# Nanobody contacts with a folate-pathway pyrophosphokinase

The target was 2-amino-4-hydroxy-6-hydroxymethyldihydropteridine pyrophosphokinase from Hellea sp., an enzyme of folate biosynthesis.

Target sequence: MLKSKKIYIAFGANLDNPKVTFKSVISELRKYNIEIIKFSNLWASPAWPEGSCQPDYINACAEIFYHGSDISLLKLLHTVENCFGRKRTVKNESRSIDLDILDFHSKHIIHENGLILPHPRMQNRAFVLLPLKEVASSWRDPVSGLSIDDLICKLPESDVLNTVSLGPLF

The site centred on an acidic strand carrying the target's Asp98 and Asp100. Around it lay a helix bearing Leu74, His78 and Glu81, a stretch from Asn113 to Arg125, and a loop presenting Trp48. The binder was a nanobody, numbered here sequentially along its chain.

Starting sequence: QVQLVESGGGLVRTGGSLRLSCAASGSIFSMYRAKWYRQAPGLQREWIATIKSYGGLNYASSVEGRFTGSRENEETVYLYLNNLEPEDTAVYYCEVSFFFGRTSYWGQGTQVTVSS

All structures and binding outcomes here were model predictions, and experiments might disagree. Each round mutated the best design so far, the incumbent, and was judged against it.

## CDR2 and the acidic strand

Round 1 introduced S53E+G55N in CDR2, and the model found the nanobody more likely to bind. Both original residues had only grazed the target. Glu53 now formed a salt bridge with the target's Arg121, while Asn55 lay against its Leu74 and Asp100 and hydrogen-bonded to its Ile101 backbone. Complementary charge and a better-filled gap probably helped, though their shares could not be separated. Both mutations were carried forward.

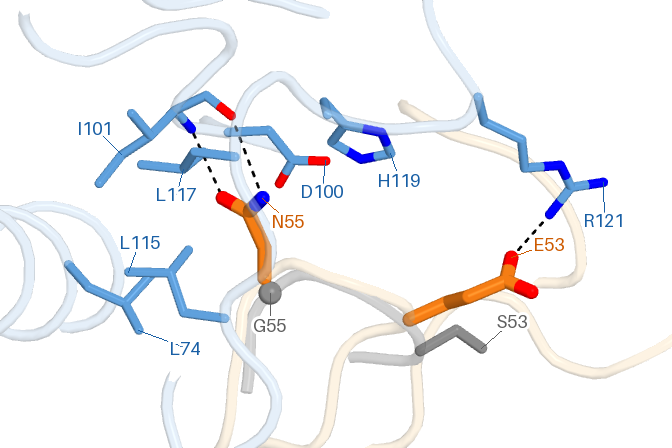
S53E+G55N near the target's Leu74, Asp100, Ile101 and Arg121, with old side chains gray, new ones orange and target residues blue. Dashes in these pictures mark polar contacts in a single prediction; the description keeps to bonds found in a majority of the models.

In round 2, G101S in CDR3 left the design less likely to bind, by the model. Gly101 had hydrogen-bonded through its backbone to the target's Asn14 and Asp98, whereas serine merely brushed Trp48 and Tyr57. The binder's Phe100 also left the target's Ala10 and Phe11. In this setting, the loop apparently gave up its close fit without enough in return.

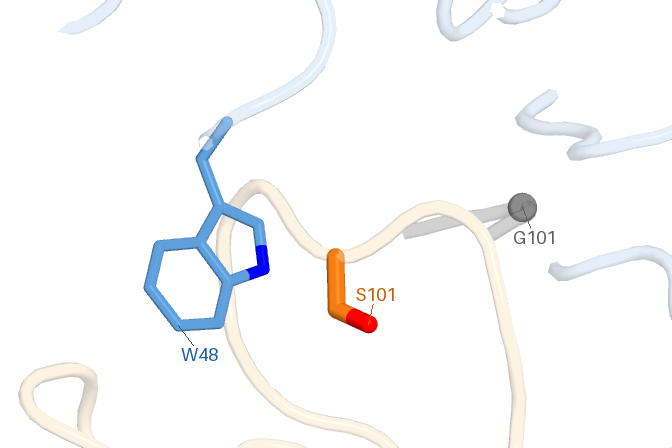
G101S beside the target's Trp48, with the old binder laid onto the new pose.

Round 3 paired K35F in CDR1 with F99R in CDR3, and binding became far less likely in the model. Lys35 had made a salt bridge with the target's Glu81 and a hydrogen bond to Asn82, neither possible for phenylalanine. Position 99, previously a marginal contact, brought a positive charge toward the target's Arg125. No reliable pose emerged, so these explanations remained conjecture.

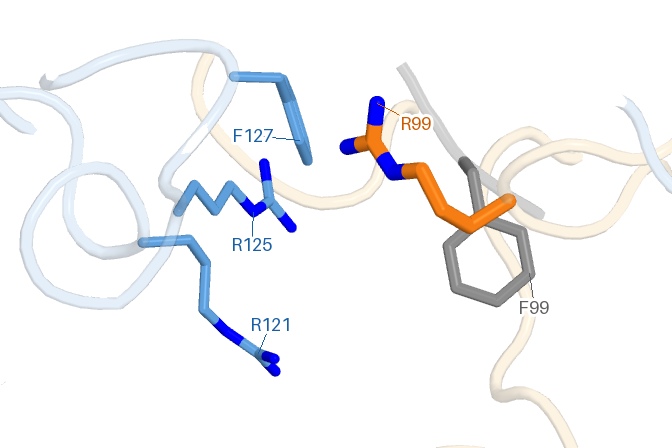
F99R with the target's Arg121, Arg125 and Phe127.

## CDR3 and its CDR1 neighbours

With E95W+G101Q, both in CDR3, round 4 lowered the predicted likelihood of binding. Trp95 rested on the target's Ser94, which glutamate had scarcely reached, but Gln101 lost glycine's backbone bonds and found no lasting partner. The pose moved, and the binder's Lys35 let go of the target's Glu81 and Asn82. The added packing seemed too little compensation.

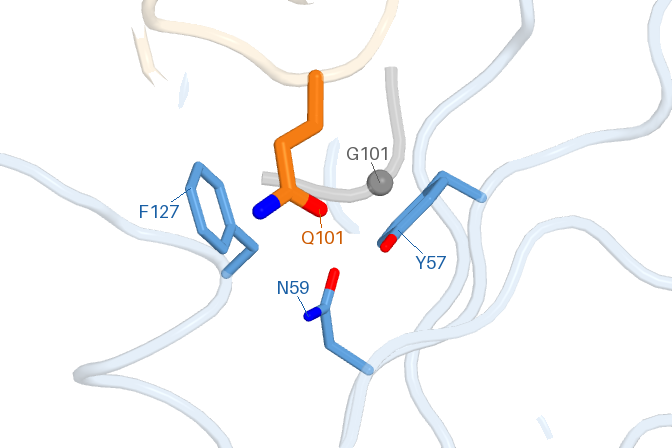
G101Q with the target's Tyr57, Asn59 and Phe127, the old binder laid onto the new pose.

Round 5 tried R33K+N55G, a variant the model considered less likely to bind. In CDR1, Lys33 preserved arginine's salt bridge to the target's Asp98. Returning position 55 to glycine, however, removed the contacts with the target's Asp100 and Ile101 and left Leu74 only lightly touched. That made the reversion the likelier cause, although the binder's Lys35 and Lys52 also lost salt bridges.

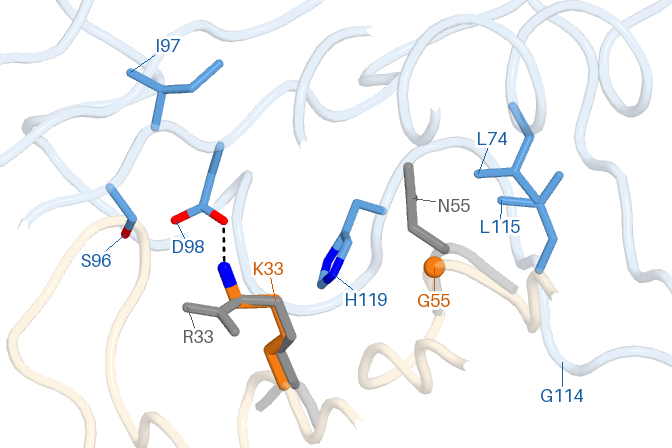
R33K+N55G with the target's Leu74, Asp98, Gly114 and Leu115.

F100V+R102I followed in round 6, and the modelled chance of binding fell. The binder's Phe100 had spread across the target's Ala10, Phe11, Gly12, Asp98, Asp100 and Phe127, of which valine reached only Phe127. Ile102 retained arginine's packing on the target's Tyr57 but lost its hydrogen bonds to Ser45 and Ser96. These shorter, nonpolar side chains probably lacked the reach this surface needed.

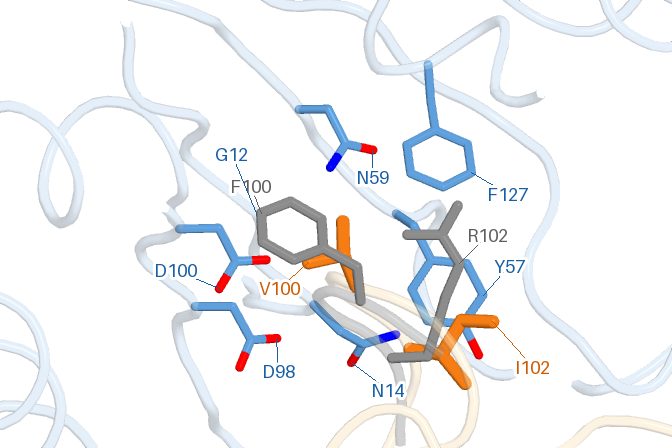
F100V+R102I with the target's Gly12, Tyr57, Asp98, Asp100 and Phe127.

Round 7 made the CDR3 mutation T103S, which was about as likely to bind as the incumbent, by the model. Serine kept threonine's hydrogen bond to the target's Asn14 and traded the one to Gln54 for one to Glu93. The methyl group appeared dispensable, and the incumbent stayed.

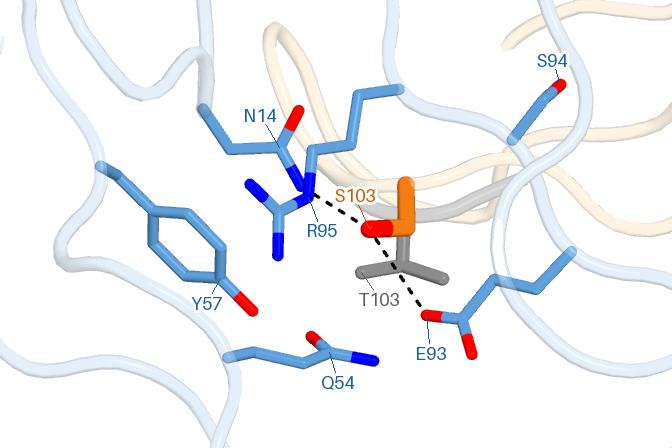
T103S among the target's Asn14, Gln54 and Glu93.

Round 8 combined Y32L with G101A, and the model judged the result far less likely to bind. In CDR1, Tyr32 had lain against the target's Asp98 and hydrogen-bonded to Asp100, a bond leucine's side chain could not make. Alanine may also have disturbed the backbone contacts of the binder's Gly101. Without a dependable pose, neither effect could be confirmed.

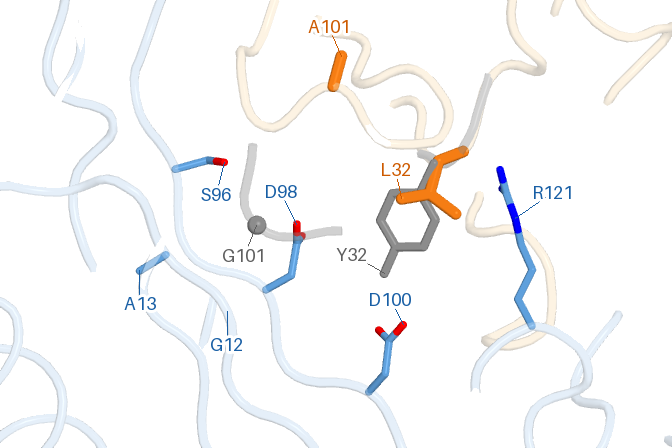
Y32L+G101A near the target's Gly12, Asp98 and Asp100, the variant laid onto the earlier design's pose.

## CDR2 along the helix and the His119 loop

Round 9 brought L57I+N58F to CDR2, making the design more likely to bind, by the model. Ile57 kept leucine's backbone hydrogen bond with the target's Asn113. Asn58 had touched the target's Lys75 and hydrogen-bonded to His78, while Phe58 packed on Leu74 and His78. An aromatic ring plausibly suited that partly hydrophobic helix face, though it was not tested alone. The pair was carried forward, even with the binder's Lys35 no longer bridging to the target's Glu81.

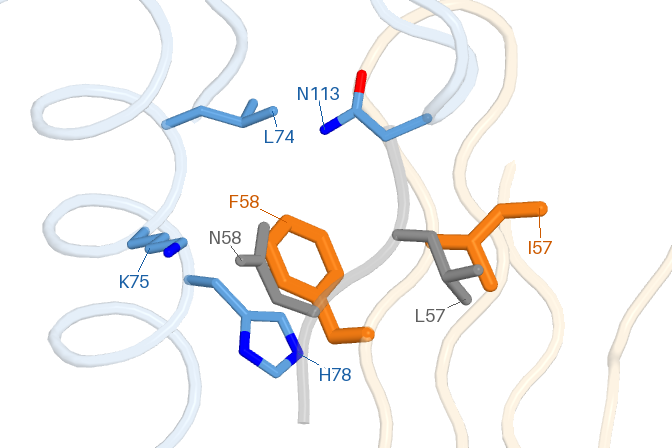
L57I+N58F with the target's Leu74, Lys75, His78 and Asn113.

In round 10, K52R+Y105M made binding far less likely by the model's estimate. Arg52 reproduced lysine's salt bridges to the target's Glu81 and Asp100 and its bond to the Leu99 backbone. In CDR3, Met105 lost tyrosine's hydrogen bond to the target's Gln54, and the binder's Phe100 withdrew from Ala10, Phe11 and Gly12 on the target. The local changes did not readily explain so large a drop.

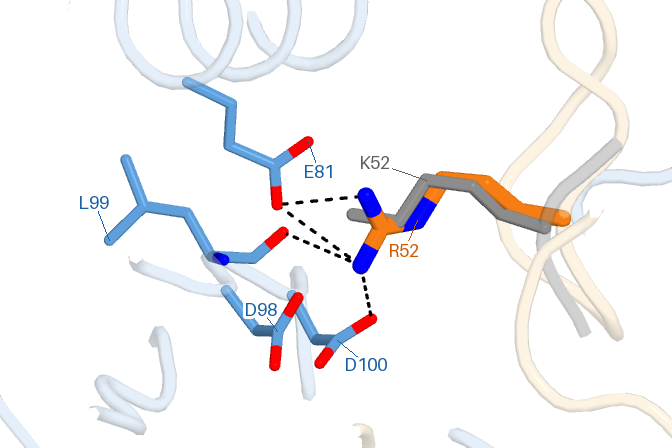
K52R with the target's Glu81, Asp98, Leu99 and Asp100.

Y54V+F58K came in round 11, and the predicted likelihood of binding dropped steeply. The binder's Tyr54 had nestled against the target's Ile116, His119, Pro120 and Arg121, while Phe58 covered Leu74 and His78. Replacing both rings, one with a charge near the target's Lys75, presumably undermined CDR2, but the model offered no trustworthy pose to inspect.

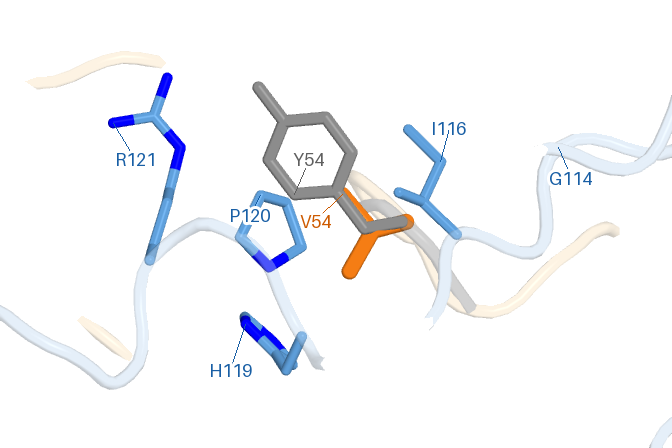
Y54V with the target's Ile116, His119, Pro120 and Arg121.

Round 12 tested Y54V+F100L, which the model rated far less likely to bind. Val54 held the backbone bond to the target's Ile116 and much of the packing, but fell short of Arg121. Leu100 lost the target's Ala10 and Phe127, and the binder's Glu53 ended up near the like-charged target Asp100. Both aromatic rings may have mattered, since neither mutation was isolated.

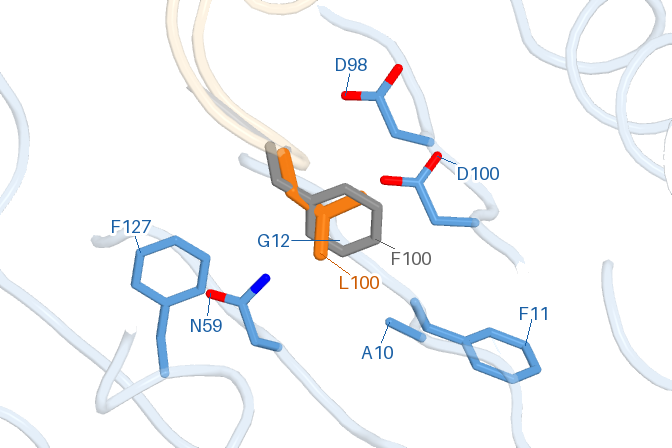
F100L with the target's Ala10, Phe11, Gly12 and Phe127.

## The seating of the loops and the Trp48 edge

Round 13 returned to G101S, now alongside Ile57 and Phe58, and by the model this design was more likely to bind. Serine again surrendered glycine's backbone bonds and touched the target only lightly, but the pose shifted. The binder's Glu53 gained packing on the target's His119, Gly56 bonded backbone to backbone with Gly114, and Phe99 settled against Arg125, while Tyr32 left the target's Asp100.

The benefit therefore seemed indirect. Since the same mutation had been unfavourable in round 2, it apparently depended on the changes at positions 57 and 58. Ser101 joined the incumbent.

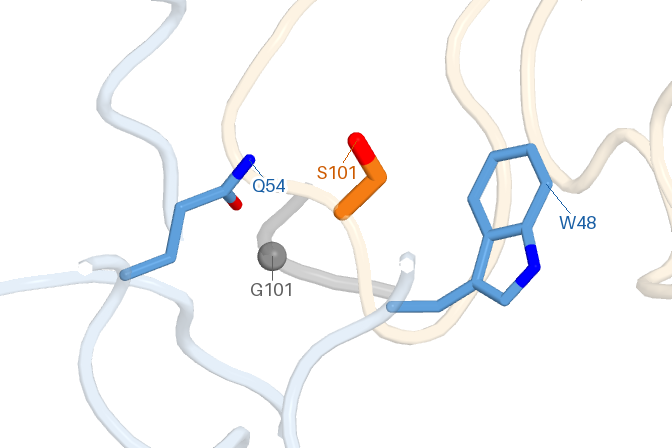
G101S near the target's Trp48 and Gln54, with the old binder laid onto the new pose.

N55G, alone in round 14, left the nanobody far less likely to bind in the model. Asn55 had packed on the target's Leu74 and Asp100 and bonded to the backbones of Ile101 and Gly114, whereas glycine just skimmed His78. The pose moved, and the binder's Glu53 exchanged the target's Arg125 for Arg121 and lost His119. Consistent with rounds 1 and 5, asparagine appeared to anchor CDR2.

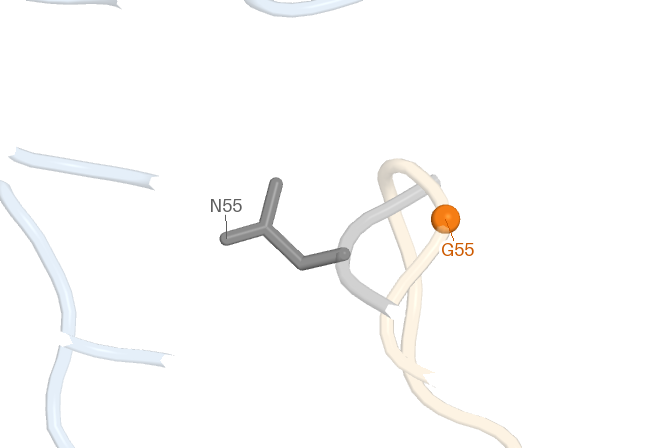
N55G, with the old binder laid onto the new pose and no target residue close enough to draw.

Round 15 put F98D+T103P into CDR3, and the model saw binding as less likely. Position 98 had no stable target contact before or after, and position 103 remained peripheral. Yet the pose shifted, pulling the binder's Val2, Ser27 and Ile28 off the target's Trp48. The new charge or proline's rigid backbone may have reshaped the loop.

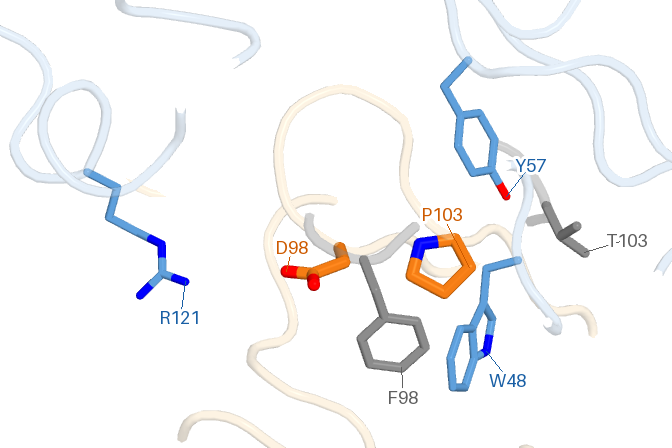
F98D+T103P with the target's Trp48, Tyr57 and Arg121, the old binder laid onto the new pose.

## What the target wanted

The best design was that of round 13, carrying S53E+G55N+L57I+N58F+G101S. By the model, it was far more likely to bind than the starting nanobody, and its interface was predicted with confidence.

Final sequence: QVQLVESGGGLVRTGGSLRLSCAASGSIFSMYRAKWYRQAPGLQREWIATIKEYNGIFYASSVEGRFTGSRENEETVYLYLNNLEPEDTAVYYCEVSFFFSRTSYWGQGTQVTVSS

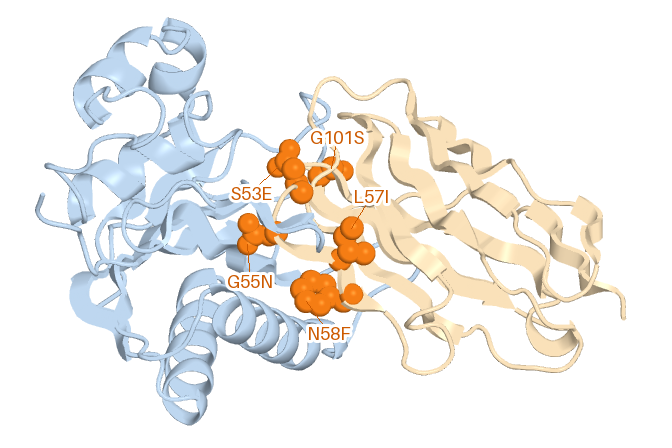
The final complex, target pale blue and binder pale orange, with side chains that differ from the start as orange spheres.

The predictions favoured a closely fitted CDR2, with the clearest evidence for Asn55, whose amide reached the target's Ile101 backbone. Around it they favoured a positive residue at 52 facing the target's Glu81 and Asp100, an acid at 53 toward its Arg121 or Arg125, and aromatic rings at 54 and 58 on its His119 loop and Leu74–His78 helix face. Support for these came from contacts and paired mutations.

In CDR3, the favoured design laid Phe99 and Phe100 against the target's Tyr57 and Phe127, with Arg102 bridging to its Asp16 and Glu93. The nanobody's Val2 and CDR1 covered the target's Trp48. Serine at 101 was favoured only once Ile57 and Phe58 were present.

The predictions argued against glycine at 55, against combinations that removed the rings at 32, 54 or 100, and against pairing an acid at 98 with proline at 103.